The starting design is a helical minibinder of 80 residues, set against a bacterial protein of the pyridoxamine 5'-phosphate oxidase family. How each sequence change affects binding is inferred from computed structures, and neither the structures nor the outcomes are measured.

Target sequence: MSDDRQQVLKNIAGLFESQNLAVLSTQKDNQPYSNLVAFASSSDLKYFYFLTPNTTRKYEHLTANPKVSILVHDSQNKADDFYNAVSVTGTGVSEEIDKSMAQKALDLYLKKHPDLKDFSRAPTTAFIRISIKRYFMVNRFQNVVDVKP

Starting binder: GRVDVAAFFQGAGGEYLVQKYIKDFSPEQLKVLIPAMENELEDMKEYYEKKKDPKRKADLKKAIKILEKLIAETKKILAQ

A model of the two together, with the target as the first chain:
Amino acid sequence: MSDDRQQVLKNIAGLFESQNLAVLSTQKDNQPYSNLVAFASSSDLKYFYFLTPNTTRKYEHLTANPKVSILVHDSQNKADDFYNAVSVTGTGVSEEIDKSMAQKALDLYLKKHPDLKDFSRAPTTAFIRISIKRYFMVNRFQNVVDVKP
Amino acid sequence: GRVDVAAFFQGAGGEYLVQKYIKDFSPEQLKVLIPAMENELEDMKEYYEKKKDPKRKADLKKAIKILEKLIAETKKILAQ
């Protein structure tokens, strides 16, 4: 039981290490919206981070409803992806965190995305943390695994 | 790692990166960026009209001016 959970979390961590972009799903007035974000995750997989200008649609949605999901996958939109690709959905709650009080997390993020250093320093750039409640991993032949981080 | 500039602009507020690297983009990239920037500008104007918080309105007003100048500059470069 714990060995299976640890293996799933290891697979999720491997996927997150190999991928730079995630699909973020937000909503406002019961209308979902999806967009790409450049992400980083904490090593314990409990936190998921991204930057956004505070003037974007996604930022407006986050201030209206902090419940979100993320999707990370390695599919390349090829026929054999149905048999080989892995996807991970994470559900959780977002909050804007103070960049000056979260230097460790910001350093982790910028290690993965060094080209975003100047972007991270702009006063109107928000640093968003998602506290993940559940992961759902789907792999070959539609095996679905549900795990808490 | 590298960030896909087009994807980043459409969702992550990539106007900052466009402004930084505008002279390095190809004409084909500029043609794709203009309508994406115009759509974001319309969103910002809508949010500006609806916001009451003075700090939020001030941030939006600055972002609108920056994006308007960026769109105009991009069109000039493409039209050369």

The binder's first two helices rest on one patch: A7 packs on target L36, F8 and L17 on target L116, and Y16 on target D118 and F119, while K20 forms a salt bridge with target D118. The other two helices cover a second patch. There D43 pairs with target R57, Y47 packs on target R57 and E60, and K51 and R56 pair with target E60. R56 and D59 hydrogen-bond to target N54, and L60 and A63 lie on target T55.

Residues belong to the binder unless marked as the target's. Each variant is built from, and compared with, the working design, meaning the best so far.

Problem: Is the G11A, Y47L variant predicted to bind worse than the starting design?

Solution: No, better, and it becomes the working design. G11 only grazes target L36, whereas A11 packs on target L36 and V37 and makes a backbone hydrogen bond with target A38. Alanine adds a methyl group and favors a helix, which may help. L47 keeps the contact with target E60 but drops target R57, and R56 loses its salt bridge. Neither mutation can be credited alone.

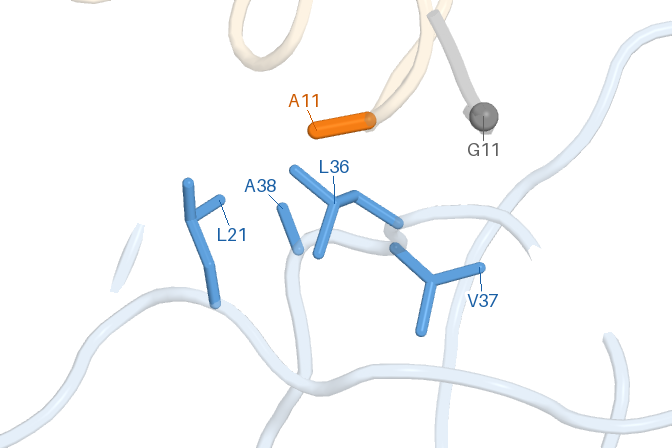
G11A near target L21, L36, V37 and A38, the old binder laid onto the new pose, with the old side chain gray, the new one orange and target residues blue. Dashes in these pictures mark polar contacts in a single prediction; some don't hold up in repeat predictions, and the text doesn't count them.

Problem: For predicted binding, is D43I, R56E an improvement or a regression?

Solution: A large regression, with no reliable pose. Isoleucine cannot keep D43's salt bridge to target R57. R56 hydrogen-bonds to the backbone of target N54, and its replacement brings negative charge near target E60. Either could be costly.

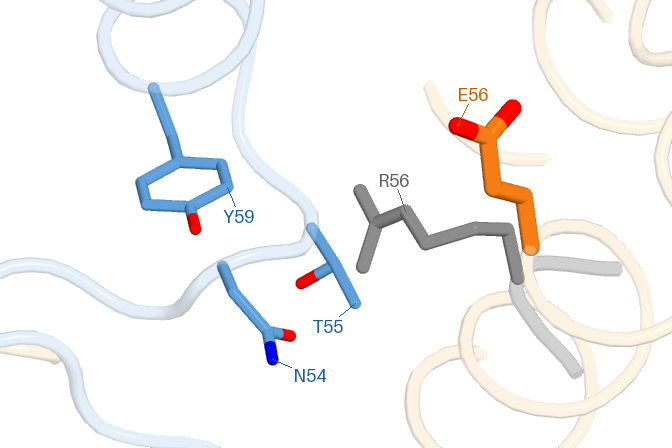
R56E beside target N54, T55 and Y59.

Problem: True or false: K62E weakens predicted binding.

Solution: False; it barely shifts, and the working design stands. Neither lysine nor glutamate at this helix 4 position makes steady contact with the target, which probably explains why reversing the charge matters so little.

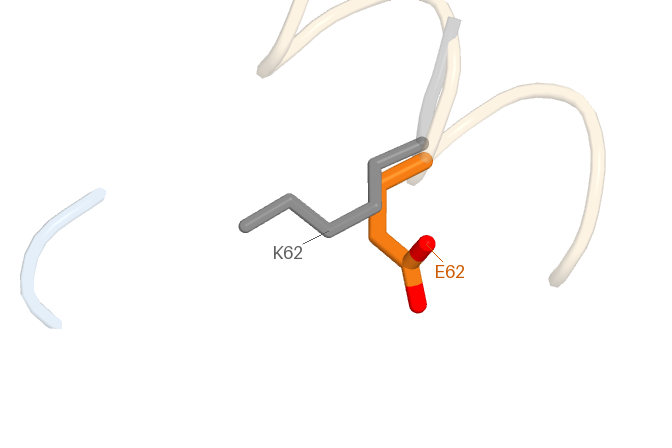
K62E, with no target residue close enough to draw.

Problem: Is A7V, K20E worth pursuing for binding?

Solution: No, it is predicted to bind far worse. A7 brushes target L21 and L36, and K20 now pairs with target D115. The variant has no dependable pose, but glutamate facing an acidic loop suggests repulsion. Valine, a poor helix former, may contribute.

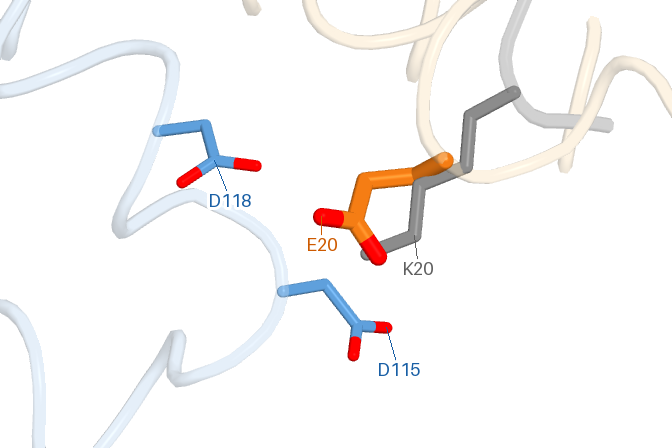
K20E beside target D115 and D118.

Problem: Is A11V, R56K expected to bind worse than the working design?

Solution: Yes, worse, and the model cannot place it confidently. A11 sits close against the target strand from L36 to A38, where branched valine may not fit. Lysine keeps R56's charge but may not reproduce its contacts with target N54.

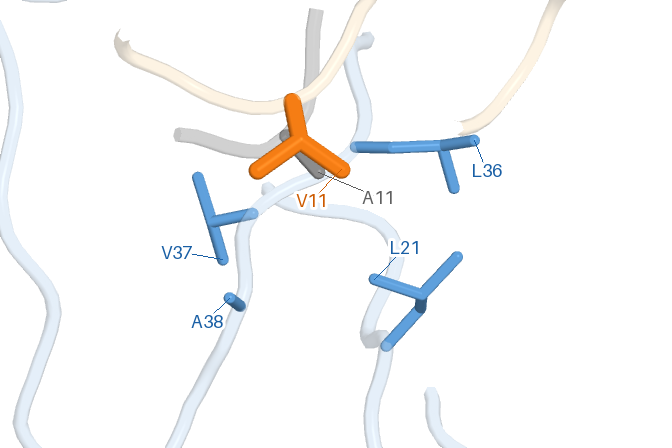
A11V beside target L21, L36, V37 and A38.

Problem: Does A7L, D43P bring a predicted improvement or a regression?

Solution: A regression, with an uncertain pose. Proline removes the acid that pairs with target R57 and probably disturbs helix 3. That leaves us unable to judge leucine's fit near target L21 and L36.

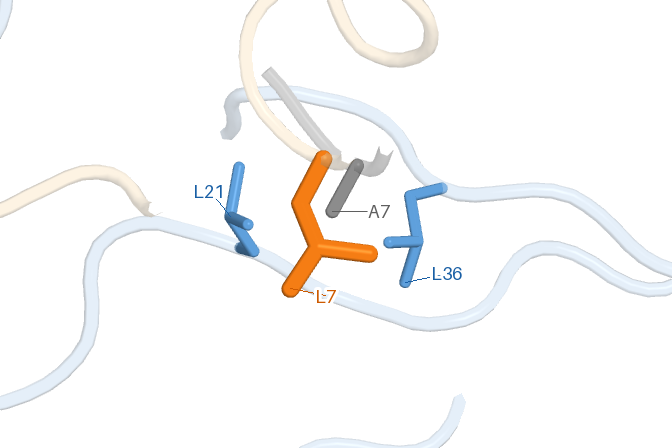
A7L beside target L21 and L36.

Problem: True or false: E40F makes a weaker binder in the model.

Solution: True, it becomes weaker and has no trustworthy pose. E40, in helix 3, only skims target T56, so lost contact explains little. A bulky, nonpolar ring may be ill suited to this polar edge.

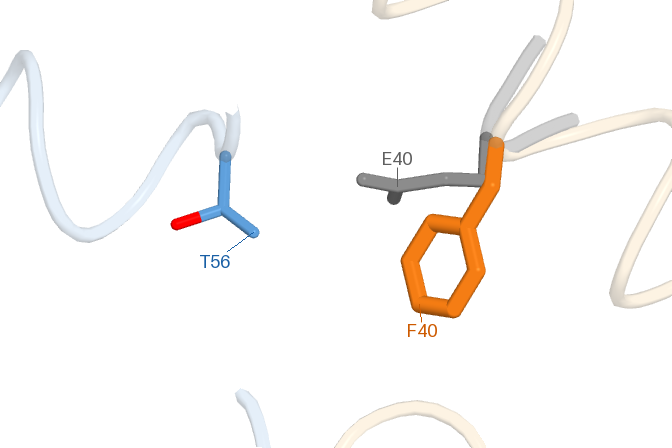
E40F beside target T56.

Problem: Is the A7Y, K50E variant worth pursuing?

Solution: Yes, it is predicted to bind better, and both mutations carry forward. Where alanine hardly reaches the target, Y7 packs on target L21 and H113 and hydrogen-bonds to that histidine. Position 50, previously without steady contact, gains a salt bridge to target K28. Either gain could matter.

The pose also shifts. F8 settles on target D115 and L116, and Q10 on target L36. Meanwhile A11 leaves target V37, L17 leaves target L116, and Y21 loses a hydrogen bond to target D115.

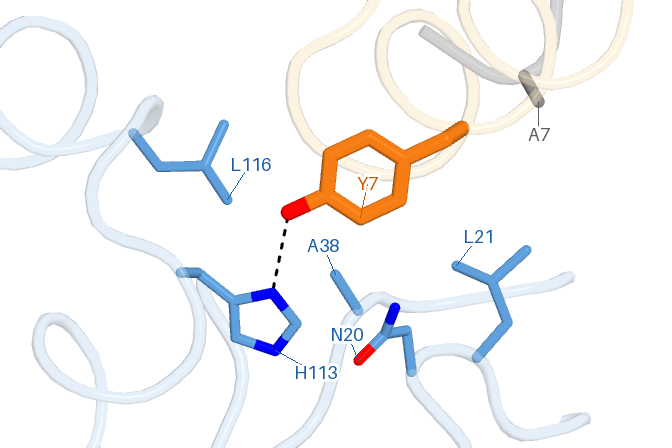
A7Y among target N20, L21, A38, H113 and L116, the old binder laid onto the new pose.

Problem: Is Y7F, L60V predicted to bind worse than the working design?

Solution: Yes, worse. Lacking the hydroxyl, F7 leaves target L21 and H113 for target L36. The pose shifts, and F8 and A11 lose target L116, although L17 and Y21 regain their earlier contacts. V60 still packs on target T55, so the lost hydrogen bond is the likelier cause, though it is not isolated.

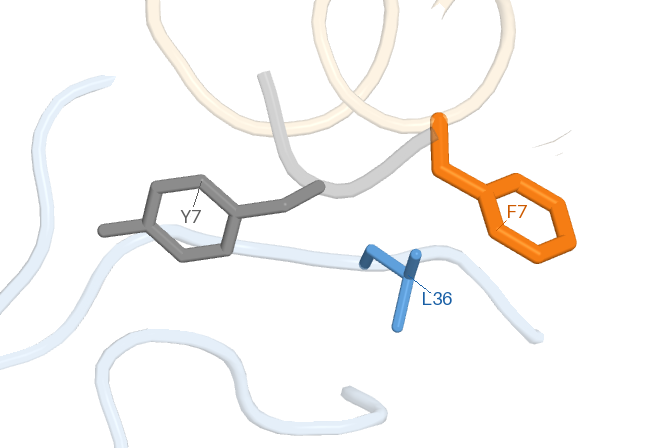
Y7F beside target L36, the old binder laid onto the new pose.

Problem: In computed binding, is Q10M, L47G, R56Q, L60R an improvement or a regression?

Solution: A severe regression, leaving no credible pose. Q10 packs on target L36, L47 on target T56 and E60, and L60 on target T55, while R56 engages target N54 and E60. Glycine strips away packing and arginine puts charge into a packed spot, but the mutations' effects cannot be separated.

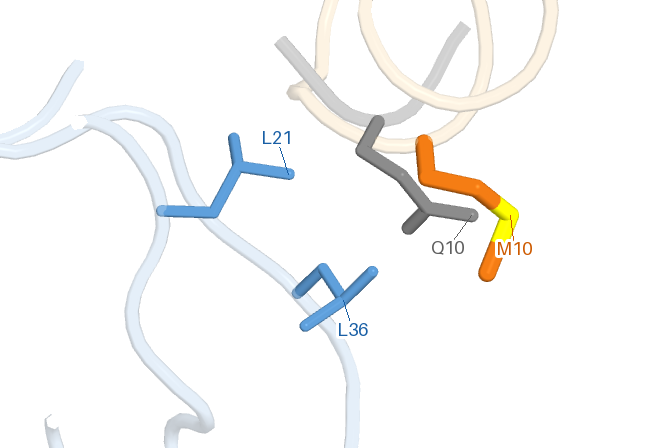
Q10M beside target L21 and L36.

Problem: True or false: Y16R, K20Y, E46P, L60V lowers predicted affinity.

Solution: True, by a wide margin, and the pose is unresolved. Y16 packs on target D118 and F119 and hydrogen-bonds to the latter's backbone. K20 and E46 form salt bridges with target D118 and R57, respectively. Losing the ring and these charges while putting proline in a helix could all hurt, as could shortening L60 at target T55.

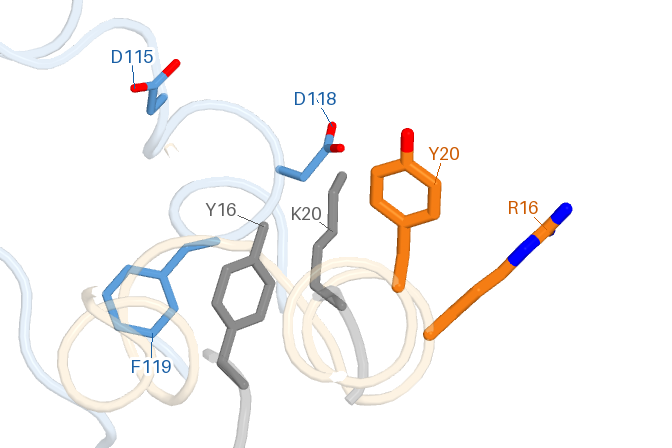
Y16R and K20Y near target D115, D118 and F119, the variant laid onto the earlier design's pose.

Problem: Is D4N, A12M, E68K, K76R worth pursuing for binding?

Solution: Yes, modelled binding improves, and this becomes the working design. Only position 12 steadily touches the target, packing on target F119 before and after. Flexible, nonpolar methionine may cover that ring better. Yet Y16 loses packing on target D118 and L47 on target T56, so the contacts do not clearly explain the gain.

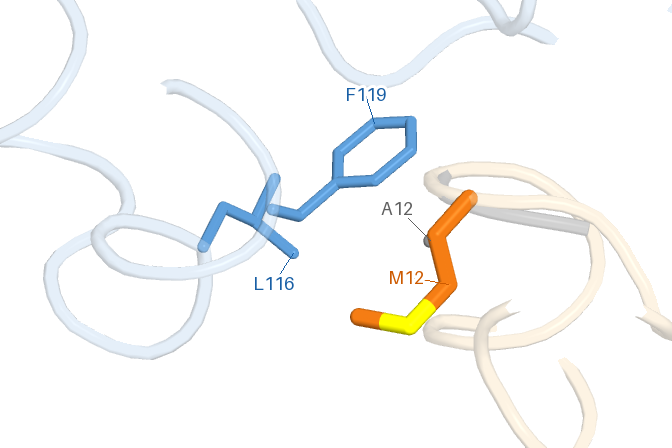
A12M beside target L116 and F119.

Problem: Is F8Y, K20D expected to bind worse than the working design?

Solution: Yes, far worse, with no settled pose. F8 packs on target D115 and L116, and tyrosine retains its ring. K20 by now only grazes target D118, but aspartate would bring negative charge toward that acidic loop, as K20E did.

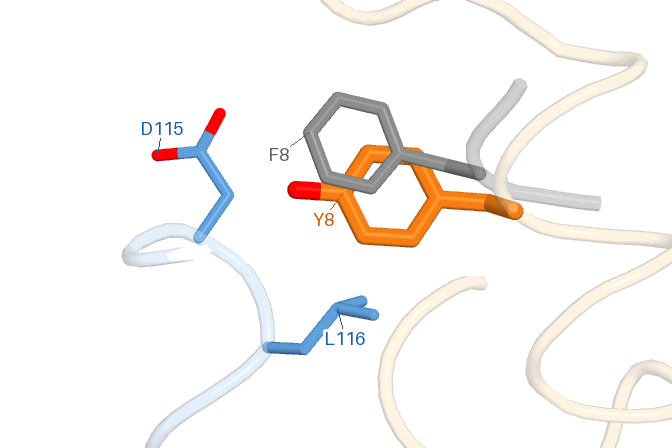
F8Y beside target D115 and L116.

Problem: Is F8Y, K51Q a predicted improvement or a regression?

Solution: An improvement, and both mutations are kept. Y8 packs on target D115 and hydrogen-bonds to it, though it lets go of target L116. Q51 replaces the salt bridge to target E60 with a hydrogen bond. Y7 adds packing on target N20, L47 on target T56, and R56 on target Y59. With F8Y tolerated here, K20D looks responsible for the previous loss.

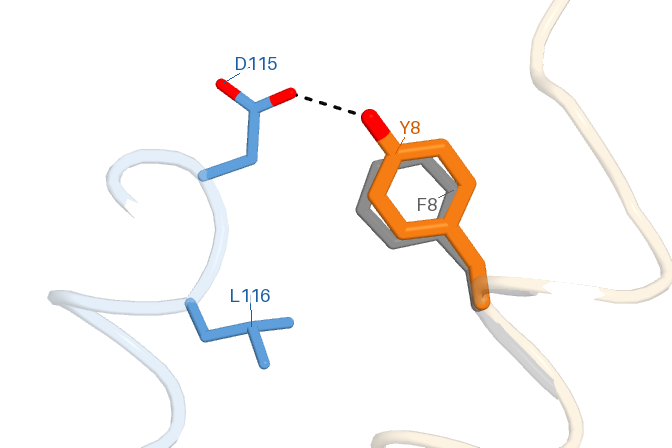
F8Y beside target D115 and L116.

Problem: True or false: L30R weakens binding in the model.

Solution: False; it stays about level, and the mutation is not kept. Position 30, in helix 3, has no steady target contact either way. Elsewhere, Y8 gains target L116 and Y7 loses target N20.

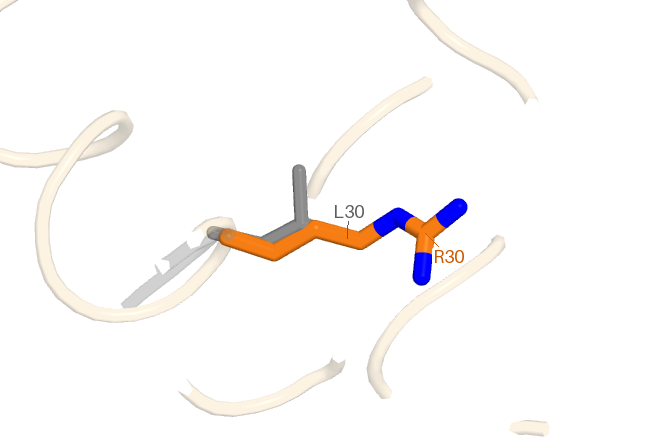
L30R, with no target residue close enough to draw.

Problem: Is Q10Y, M12F, Q51Y, A63L worth pursuing?

Solution: No, predicted binding is far worse and the placement unreliable. The original residues contact target L36, F119, E60 and T55, respectively. Every replacement is bulkier, so crowding is plausible, though we cannot say where.

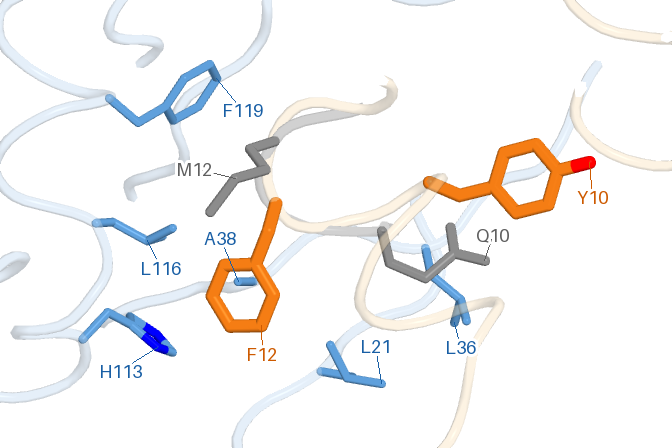
M12F and Q10Y among target L21, L36, A38, H113, L116 and F119.

Problem: Is R56L predicted to bind worse than the working design?

Solution: No, better, and it is kept. Leucine gives up arginine's hydrogen bond to the backbone of target N54 but packs on target N54 and Y59, while D59 gains a hydrogen bond to target N54. The gain comes even though Q51 loses its bond to target E60 and E50 sits near that like charge. This single mutation shows that arginine is dispensable here, and suggests that nonpolar packing suits the site.

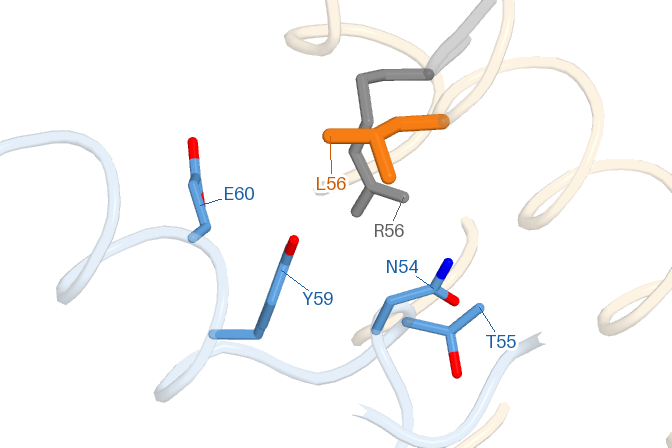
R56L beside target N54, T55, Y59 and E60.

This last variant is the best overall, with a confidently modelled interface and far better predicted binding than the start. It carries D4N, A7Y, F8Y, G11A, A12M, Y47L, K50E, K51Q, R56L, E68K and K76R.

Final binder: GRVNVAYYFQAMGGEYLVQKYIKDFSPEQLKVLIPAMENELEDMKELYEEQKDPKLKADLKKAIKILKKLIAETKRILAQ

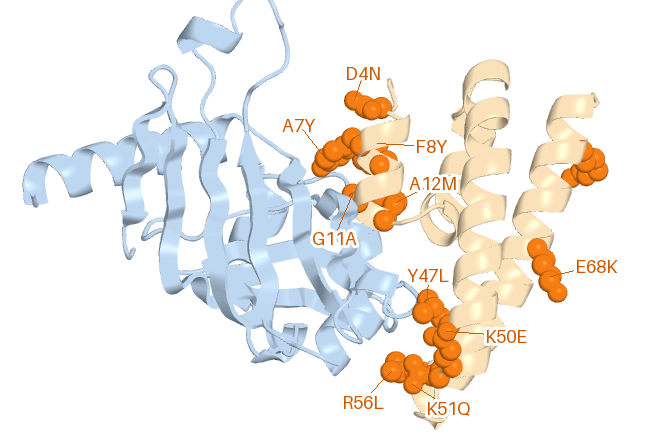
The final complex, target pale blue and binder pale orange, with side chains that differ from the start as orange spheres.

So what does this target want? On the first patch, the predictions favor tyrosines that both pack and hydrogen-bond: Y7 at target H113, Y8 at target D115, and Y16 along target D118 and F119. Around them, Q10 covers target L36, a small A11 meets target L116, and M12 lies on target F119.

On the second patch, they favor acids at 43 and 46 facing target R57, and D59 bonding to target N54. Leucines supply the packing: L47 on target T56, R57 and E60, L56 on target N54 and Y59, and L60, with the small A63, on target T55.

The predictions argue against acids at 20, proline in helix 3, phenylalanine at 40, losing the hydroxyl at 7, and enlarging several contact residues at once. Apart from E40F, these warnings come from combined mutations, so the blame on any one remains an inference.